# Side-chain swaps in an antibody against a RelB/DinJ antitoxin

The target is a RelB/DinJ family antitoxin from a type II toxin-antitoxin system of Moraxellaceae.

Target sequence, possibly one domain of the protein: MSTTNYNIRLDQELKDKAFSVLEGYGLTPSQAIKLFLHQVAETNSIPLSFDYQTMPSTNMLEDGDQ

The binder is an antibody Fv, starting as: VH: QVQLVQSGAEVKKPGSSVKVSCKASGGTLRLHRVHWVRQAPGQGLEWMGGILSVLDITDYNQRFKGRVTITADESTSTAYMELSSLRSEDTAVYYCARESDPFNGHGAPDYWGQGTLVTVSS VL: DIVMTQTPLSLSVTPGQPASISCRSSQSLDREYVRTMLHWYLQKPGQSPQLLIYFVSNRASGVPDRFSGSGSGTDFTLKISRVEAEDVGVYYCMQQWKNRLTFGQGTKLEIK

A model of the two together, with the target as the first chain:
């Protein structure tokens, strides 16, 4: 099986926040990226929402109100 | 609309094994984590393990200590749970459940199979 | 391991009256950057579990608005504003973390 590498540079704050979310779903960052790419390749679409929603109150937001 | 259809009820003797199937129609299992959950008579729900087959990832509840094997056949959109060294305490209804897509959904199990009764009796 | 404890374990309600079910976790479910993965399921007699509420307070598709969820930290509540006959069954809270699921022991709802 042929494999390849692709490197990306990430802002540290983005990395810390996003990777914590991914691992909360039981996915290492590399697993999450691979799963996303599998979805893109297999569905010929981008599985992202462009309709933004304000997050419900959580400790993470500190504001707590929605 | 996704449906999960499980194999039929089974009666087994102590010490034997059972393999329950869970087939998806109207959608795919390959890109979703599939969980196995059992329910003994009159009891609550107990998580056994799960699989994300596109990445060959399996996870098990340590309570079952190597007695559970979860696999999938991507060509048939079917997940399997095999429980070995059966005991009378393993008498339960066994469910498969598929997670919502974590990217566009919420990641919670929202499609459940109809359940498979496994009876272990001497 | 996180333990999920429900109270009461059994609840008998007159039709049209409210019902409230408590779910308590052995440790806080609040996690940095992550939505609280506390969900509620209903298992009607003879049926598979069905998702009612995800992420503490979001109703799943097709779930009537008489069902609501709330809570944070270790304490979570499912409320039914007006119980109907079709609400009979066993209610489970479920905590999902990483790749694991942990259920409460269930609350059986019956009609008086």
């Amino acid at each position: 099986m042929s494999t390849t590498n692709y490197n990306i540079r990430l802002d540290q704050e983005l990395k810390d926040k996003a990777f914590s979310v991914l691992e909360g779903y039981g996915l290492t960052p590399s697993q999450a990226i691979k799963l996303f790419l599998h979805q893109v390749a297999e569905t010929n679409s981008i599985p992202l929402s462009f309709d933004y929603q304000t997050m419900p109150s959580t400790n993470m937001l500190e504001d707590g109100d929605q | 609309q996704v449906q999960l259809v499980q194999s039929g009820a089974e009666v087994k003797k102590p010490g034997s094994s059972v393999k329950v199937s869970c087939k998806a129609s109207g959608g795919t299992l390959r890109l979703h984590r599939v969980h196995w959950v059992r329910q003994a008579p009159g009891q609550g729900l107990e998580w056994m393990g799960g699989i994300l087959s596109v990445l060959d990832i399996t996870d098990y509840n340590q309570r079952f200590k190597g007695r559970v094997t979860i696999t999938a056949d991507e060509s048939t959109s079917t997940a399997y749970m095999e429980l070995s060294s059966l005991r009378s305490e393993d008498t339960a209804v066994y469910y498969c459940a598929r997670e919502s897509d974590p990217f566009n959904g919420h990641g919670a199990p929202d499609y459940w199979g109809q359940g498979t009764l496994v009876t272990v009796s001497s | 391991d996180i333990v999920m404890t429900q109270t009461p374990l059994s609840l008998s309600v007159t039709p049209g009256q409210p019902a409230s079910i408590s779910c308590r976790s052995s440790q806080s479910l609040d996690r940095e950057y992550v939505r609280t993965m506390l969900h509620w399921y209903l298992q009607k007699p003879g049926q598979s579990p069905q998702l009612l509420i995800y992420f503490v307070s979001n109703r799943a598709s097709g779930v009537p608005d008489r069902f609501s969820g709330s809570g944070s930290g270790t304490d979570f509540t499912l409320k039914i504003s007006r119980v109907e006959a079709e609400d009979v069954g066993v209610y489970y809270c479920m905590q999902q973390w990483k790749n694991r699921l942990t259920f409460g022991q269930g609350t059986k709802l019956e009609i008086k």

The site centres on two helical stretches of the target, roughly D16 to Y25 and Q31 to T43, with the loop between them and loop residues from P47 onward. Binder residues always carry VH or VL here, and unprefixed residues are the target's. Numbering is sequential along each chain and follows no antibody scheme.

All structures and binding effects here are computed, not measured. Each trial is compared with the reference, the best design up to that point.

## Trial 1: VH D101->N

VH D101, in CDR-H3, hydrogen-bonds to Q39. Were the binder to take on asparagine here, the predicted result would be tighter binding.

The amide keeps that bond, while the pose shifts and VL R35 stops resting against M55. The bond apparently needs no negative charge, though the contacts do not explain the gain. This variant becomes the reference.

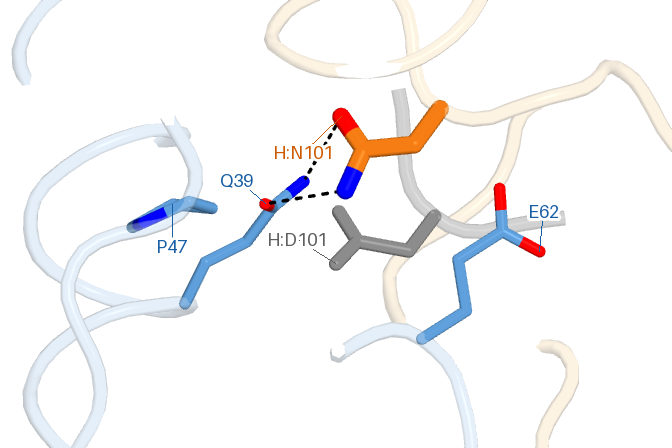
VH D101->N, with the old side chain gray, the new one orange, and target Q39, P47 and E62 blue. Each close-up shows one of several predicted models, with close polar atoms joined by dashes; the discussion ignores those that don't recur across predictions.

## Trial 2: VH R30->N and VL N99->G

VH R30, in CDR-H1, forms a salt bridge with E42, and VL N99, in CDR-L3, grazes G26. Set against the reference, the double swap is computed to bind better.

VH N30 hydrogen-bonds to E42, and VL G99 skims G24, Y25 and G26. The pose shifts, bringing VH L31 against E42, although the like-charged framework residue VH E74 also comes near it. Smaller side chains may let the loops settle better, but neither swap can be credited alone. Both are carried forward.

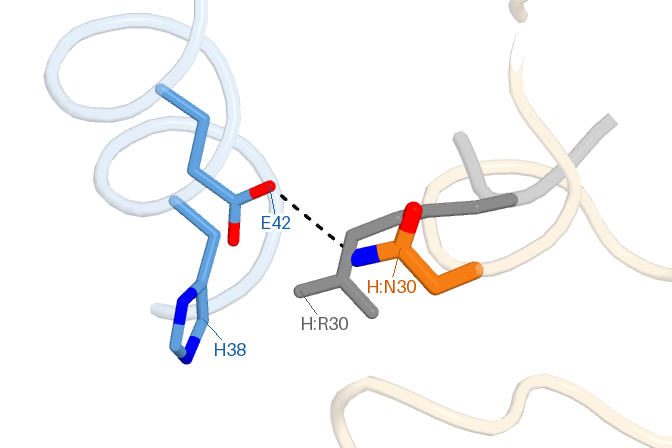
VH R30->N beside target H38 and E42.

## Trial 3: VH F103->L

VH F103, in CDR-H3, lies against L35, F36 and Q39. Taken alone, the leucine swap is predicted to bind far less tightly than the reference.

Leucine reaches the same residues, so the list of partners does not explain the loss. A broad aromatic ring probably covers this largely hydrophobic patch better than a smaller, branched chain. Phenylalanine stays.

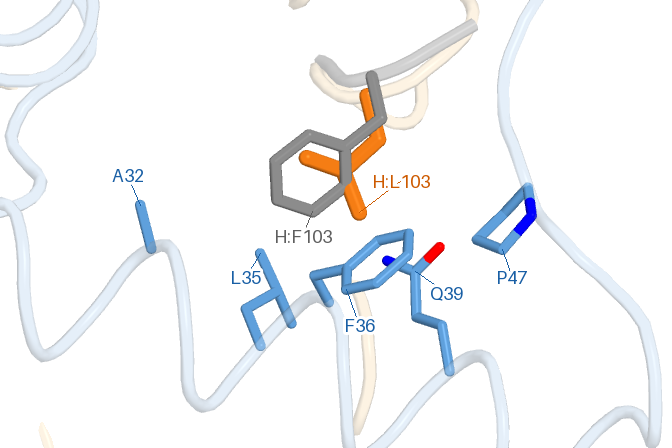
VH F103->L among target A32, L35, F36, Q39 and P47.

## Trial 4: VH L55->A

VH L55, in CDR-H2, rests on Q31 and K34. The modelled complex with the alanine variant is weaker than with the reference.

Alanine still meets Q31 but loses K34, probably because a methyl group cannot reach the lysine's hydrocarbon stem. The swap is dropped.

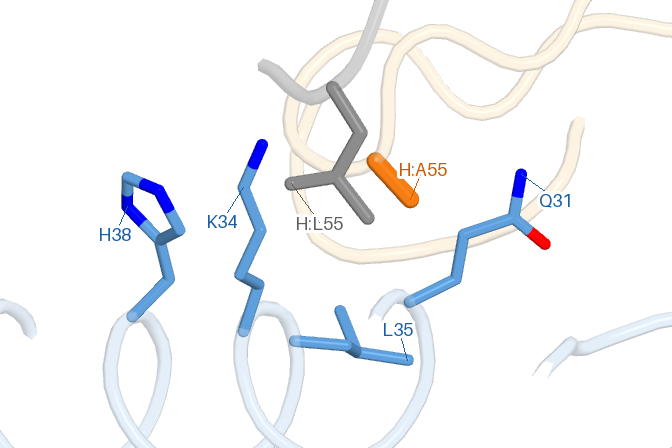
VH L55->A with target Q31, K34, L35 and H38.

## Trial 5: VH L55->W and VL R35->E

Tryptophan replaces the same leucine on Q31 and K34, while the charge is reversed at VL R35, a CDR-L1 residue that brushes M55. Predicted affinity falls sharply.

The variant cannot be placed reliably on the target, so its contacts are unknown. The indole may crowd the helix, but the glutamate could also contribute. Neither swap is kept.

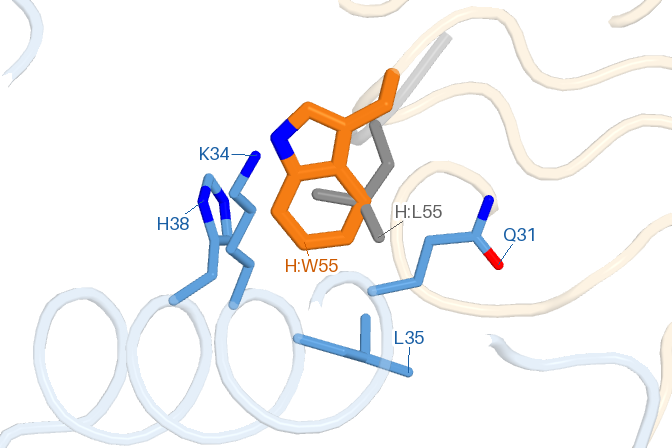
VH L55->W with target Q31, K34, L35 and H38.

## Trial 6: VL R35->V

Now VL R35, with its faint contact to M55, changes alone. Were it to become valine, binding would be expected to stay about the same.

Valine only grazes Y25, so one marginal contact seems to replace another. The reference stands.

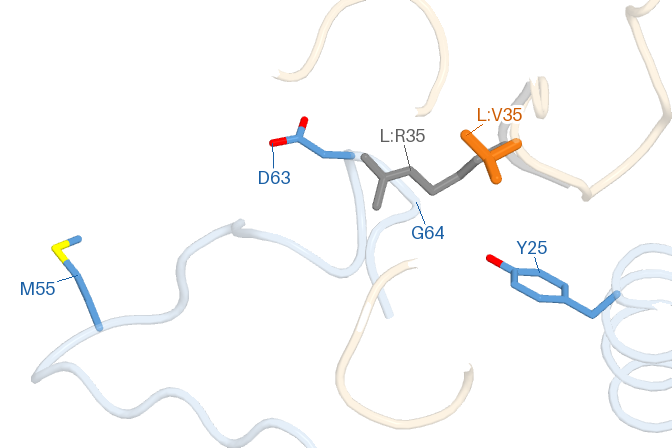
VL R35->V with target Y25, M55, D63 and G64.

## Trial 7: VL R35->L

Leucine, a longer hydrophobic residue, replaces the same arginine near M55. Against the reference, computed binding comes out about equal.

Leucine finds no lasting partner, suggesting that this position contributes little. Arginine remains.

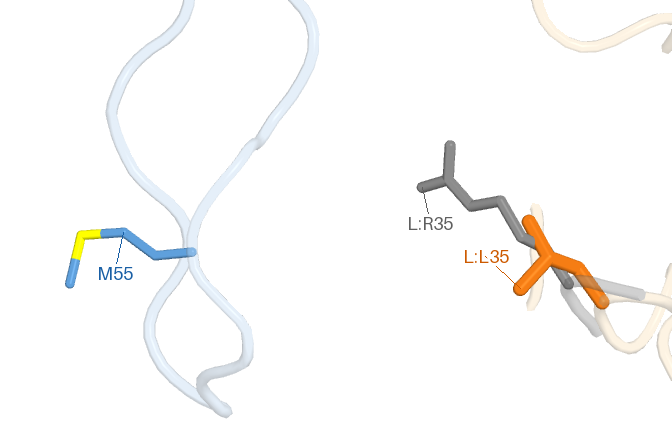
VL R35->L with target M55.

## Trial 8: VH L55->Y

Tyrosine replaces the leucine lying on Q31 and K34. On its own, this swap is predicted to leave binding far weaker than in the reference.

No reliable pose emerges. With alanine also unfavourable, the position seems to need enough bulk to reach the helix while lacking room for an aromatic ring. Leucine stays.

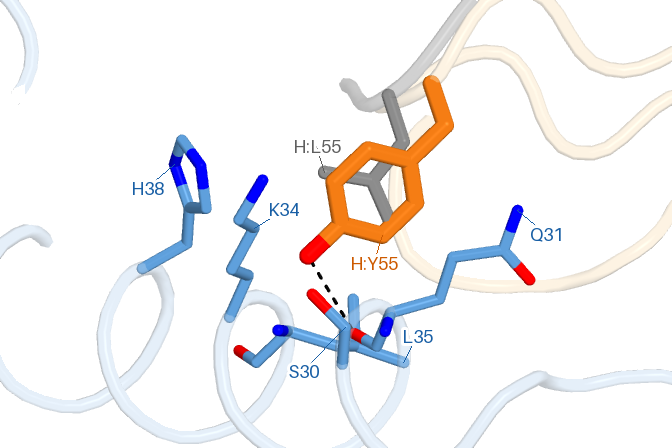
VH L55->Y with target S30, Q31, K34, L35 and H38.

## Trial 9: VL V34->N

VL V34, in CDR-L1, makes a hydrophobic contact with V21. The complex with the asparagine variant is modelled as tighter than with the reference.

VL N34 hydrogen-bonds to S20, and VL E32 gains a backbone hydrogen bond with the same serine. These polar links probably outweigh the lost packing. The variant becomes the reference.

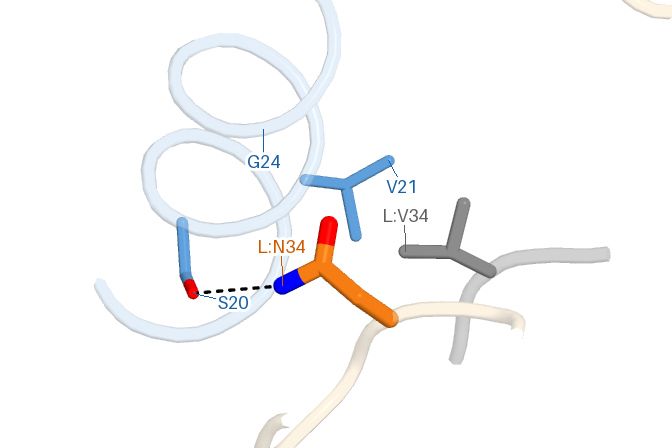
VL V34->N beside target S20, V21 and G24.

## Trial 10: VH R33->Y and VL Y33->D

VH R33, in CDR-H1, hydrogen-bonds to the backbone of Y25 and G26. VL Y33, in CDR-L1, leans on K17 and S20. With both swapped, computed affinity is much worse.

VH Y33 keeps the G26 bond and lies against G26 and L27, but loses the Y25 bond. VL D33 meets V21 instead of K17 and S20. VL R35 gains a hydrogen bond to Y25, while VL E32 and VL N34 lose theirs to S20. Disrupting these polar contacts is the likely cost, though each swap's share is unknown. Both are dropped.

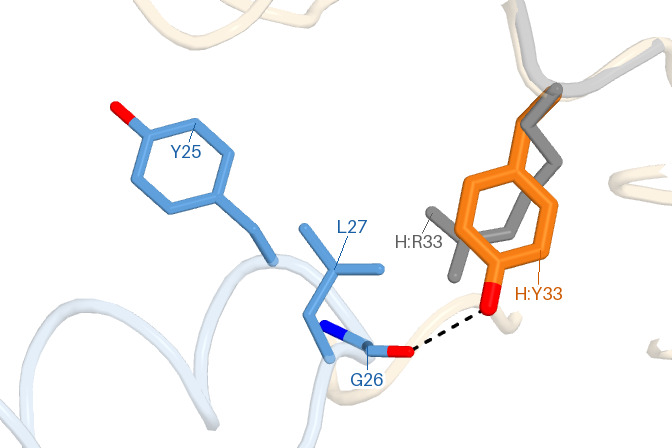
VH R33->Y beside target Y25, G26 and L27.

## Trial 11: VH I57->N

VH I57, in CDR-H2, sits against Q31. If the binder took on asparagine here, predicted binding would hardly change.

Asparagine only brushes Q31, so the original packing seems to matter little. The reference keeps isoleucine.

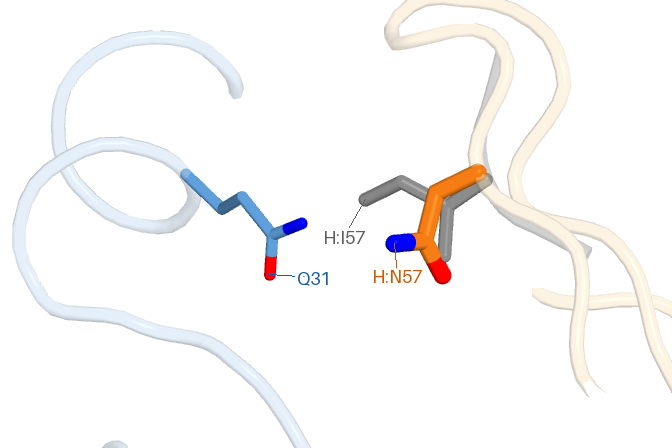
VH I57->N with target Q31.

## Trial 12: VL R35->P

In the current reference, VL R35 lightly touches S57, T58 and N59. Compared with it, the proline variant is computed to be roughly equivalent.

Proline settles against Y25 without evident benefit, again suggesting a tolerant position. The swap is not adopted.

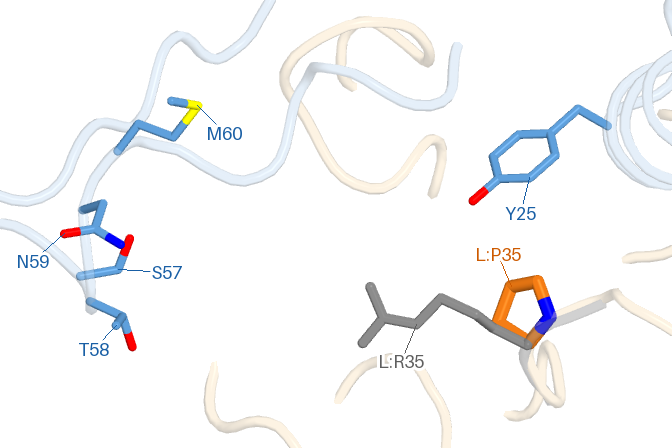
VL R35->P with target Y25, S57, T58, N59 and M60.

## Trial 13: VL N34->F

VL N34 hydrogen-bonds to S20. Taken alone, the phenylalanine swap is expected to bind less tightly than the reference.

The ring lies on V21 and G24, but S20 loses this hydrogen bond, its bond with VL E32 and its packing with VL Y33. As with valine, hydrophobic contact appears to be worth less here than engaging the serine. Asparagine stays.

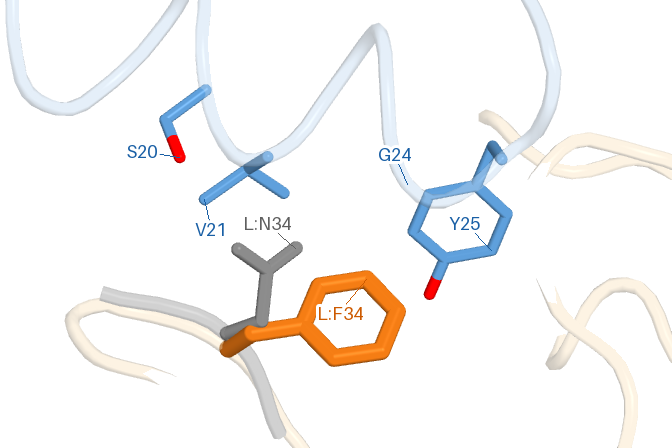
VL N34->F beside target S20, V21, G24 and Y25.

## Trial 14: VH P102->H and VL N34->F

VH P102, in CDR-H3, rests on Y25, and here it changes together with the S20 partner VL N34. Predicted affinity drops steeply.

VH H102 contacts L27 instead. VL F34 covers V21, G24 and Y25, and the S20 contacts again disappear. The loss exceeds that of phenylalanine alone, so histidine probably adds a cost in this pairing, perhaps by removing the proline's fit or rigidity. Neither swap is kept.

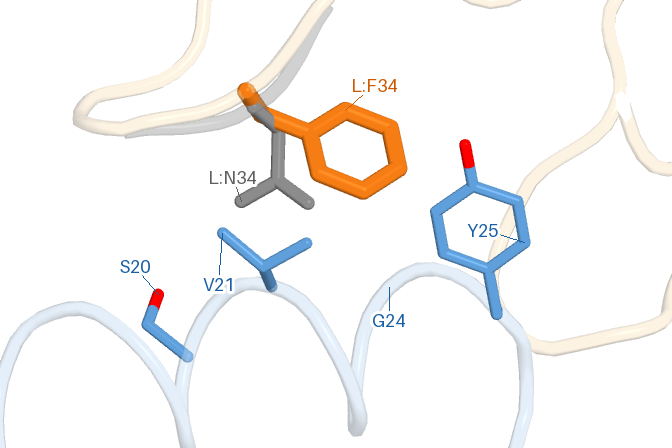
VL N34->F in the double swap, with target S20, V21, G24 and Y25.

## Trial 15: VL G99->Y

VL G99 skims G24, Y25 and G26. Were it to become tyrosine, the predicted result would be weaker binding.

Tyrosine touches the same residues just as lightly, while VH R33 gains packing against G26 and L27. These contacts do not explain the loss, though the loop may favor glycine's small size or flexibility. Glycine stays.

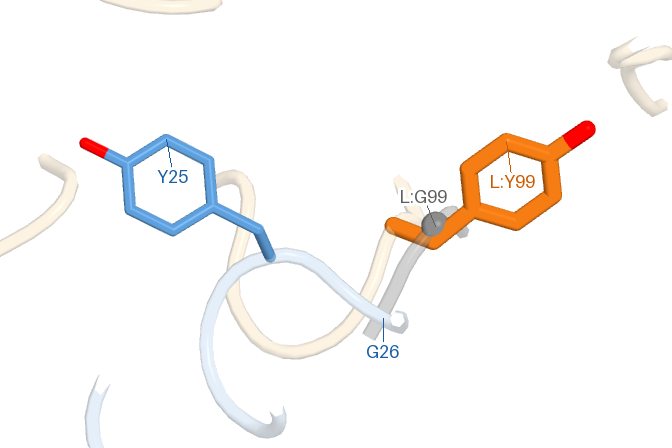
VL G99->Y with target Y25 and G26.

## The resulting design

The best design carries VH R30->N, VH D101->N, VL V34->N and VL N99->G. It is predicted to bind far better than the start, and its interface is modelled with confidence.

Final sequence: VH: QVQLVQSGAEVKKPGSSVKVSCKASGGTLNLHRVHWVRQAPGQGLEWMGGILSVLDITDYNQRFKGRVTITADESTSTAYMELSSLRSEDTAVYYCARESNPFNGHGAPDYWGQGTLVTVSS VL: DIVMTQTPLSLSVTPGQPASISCRSSQSLDREYNRTMLHWYLQKPGQSPQLLIYFVSNRASGVPDRFSGSGSGTDFTLKISRVEAEDVGVYYCMQQWKGRLTFGQGTKLEIK

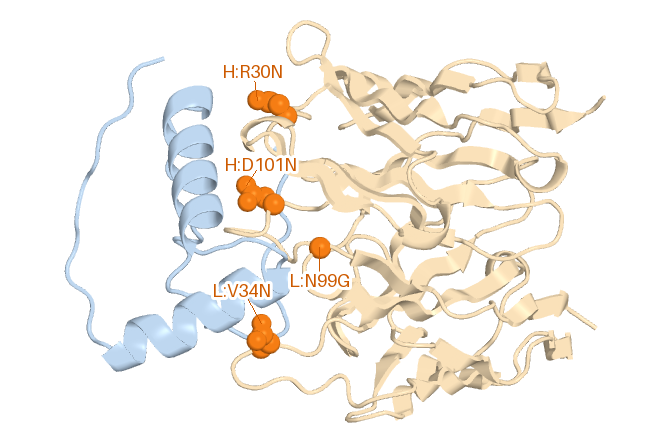
The whole final complex, with the target pale blue, the binder pale orange, and side chains that differ from the start as orange spheres.

## What this target wants from a binder

On the helix from Q31 to T43, the predictions favor closely fitted hydrophobic side chains: an aromatic ring at VH 103 over L35 and F36, and a medium aliphatic chain at VH 55. Beside them they favor a neutral amide at VH 101 for Q39. Asparagine at VH 30, facing E42, is supported only together with glycine at VL 99.

Around the other helix and the connecting loop, they favor a small hydrogen-bonding residue at VL 34 for S20. They also favor keeping VH R33 on the target backbone, VL Y33 on K17 and S20, and VH P102 on Y25, although that evidence comes from paired swaps.

VL 35 and VH 57 tolerate the replacements tried without predicted gain. The changes to avoid, by these predictions, are leucine at VH 103, alanine or a large aromatic at VH 55, hydrophobic residues at VL 34, and a bulky ring at VL 99.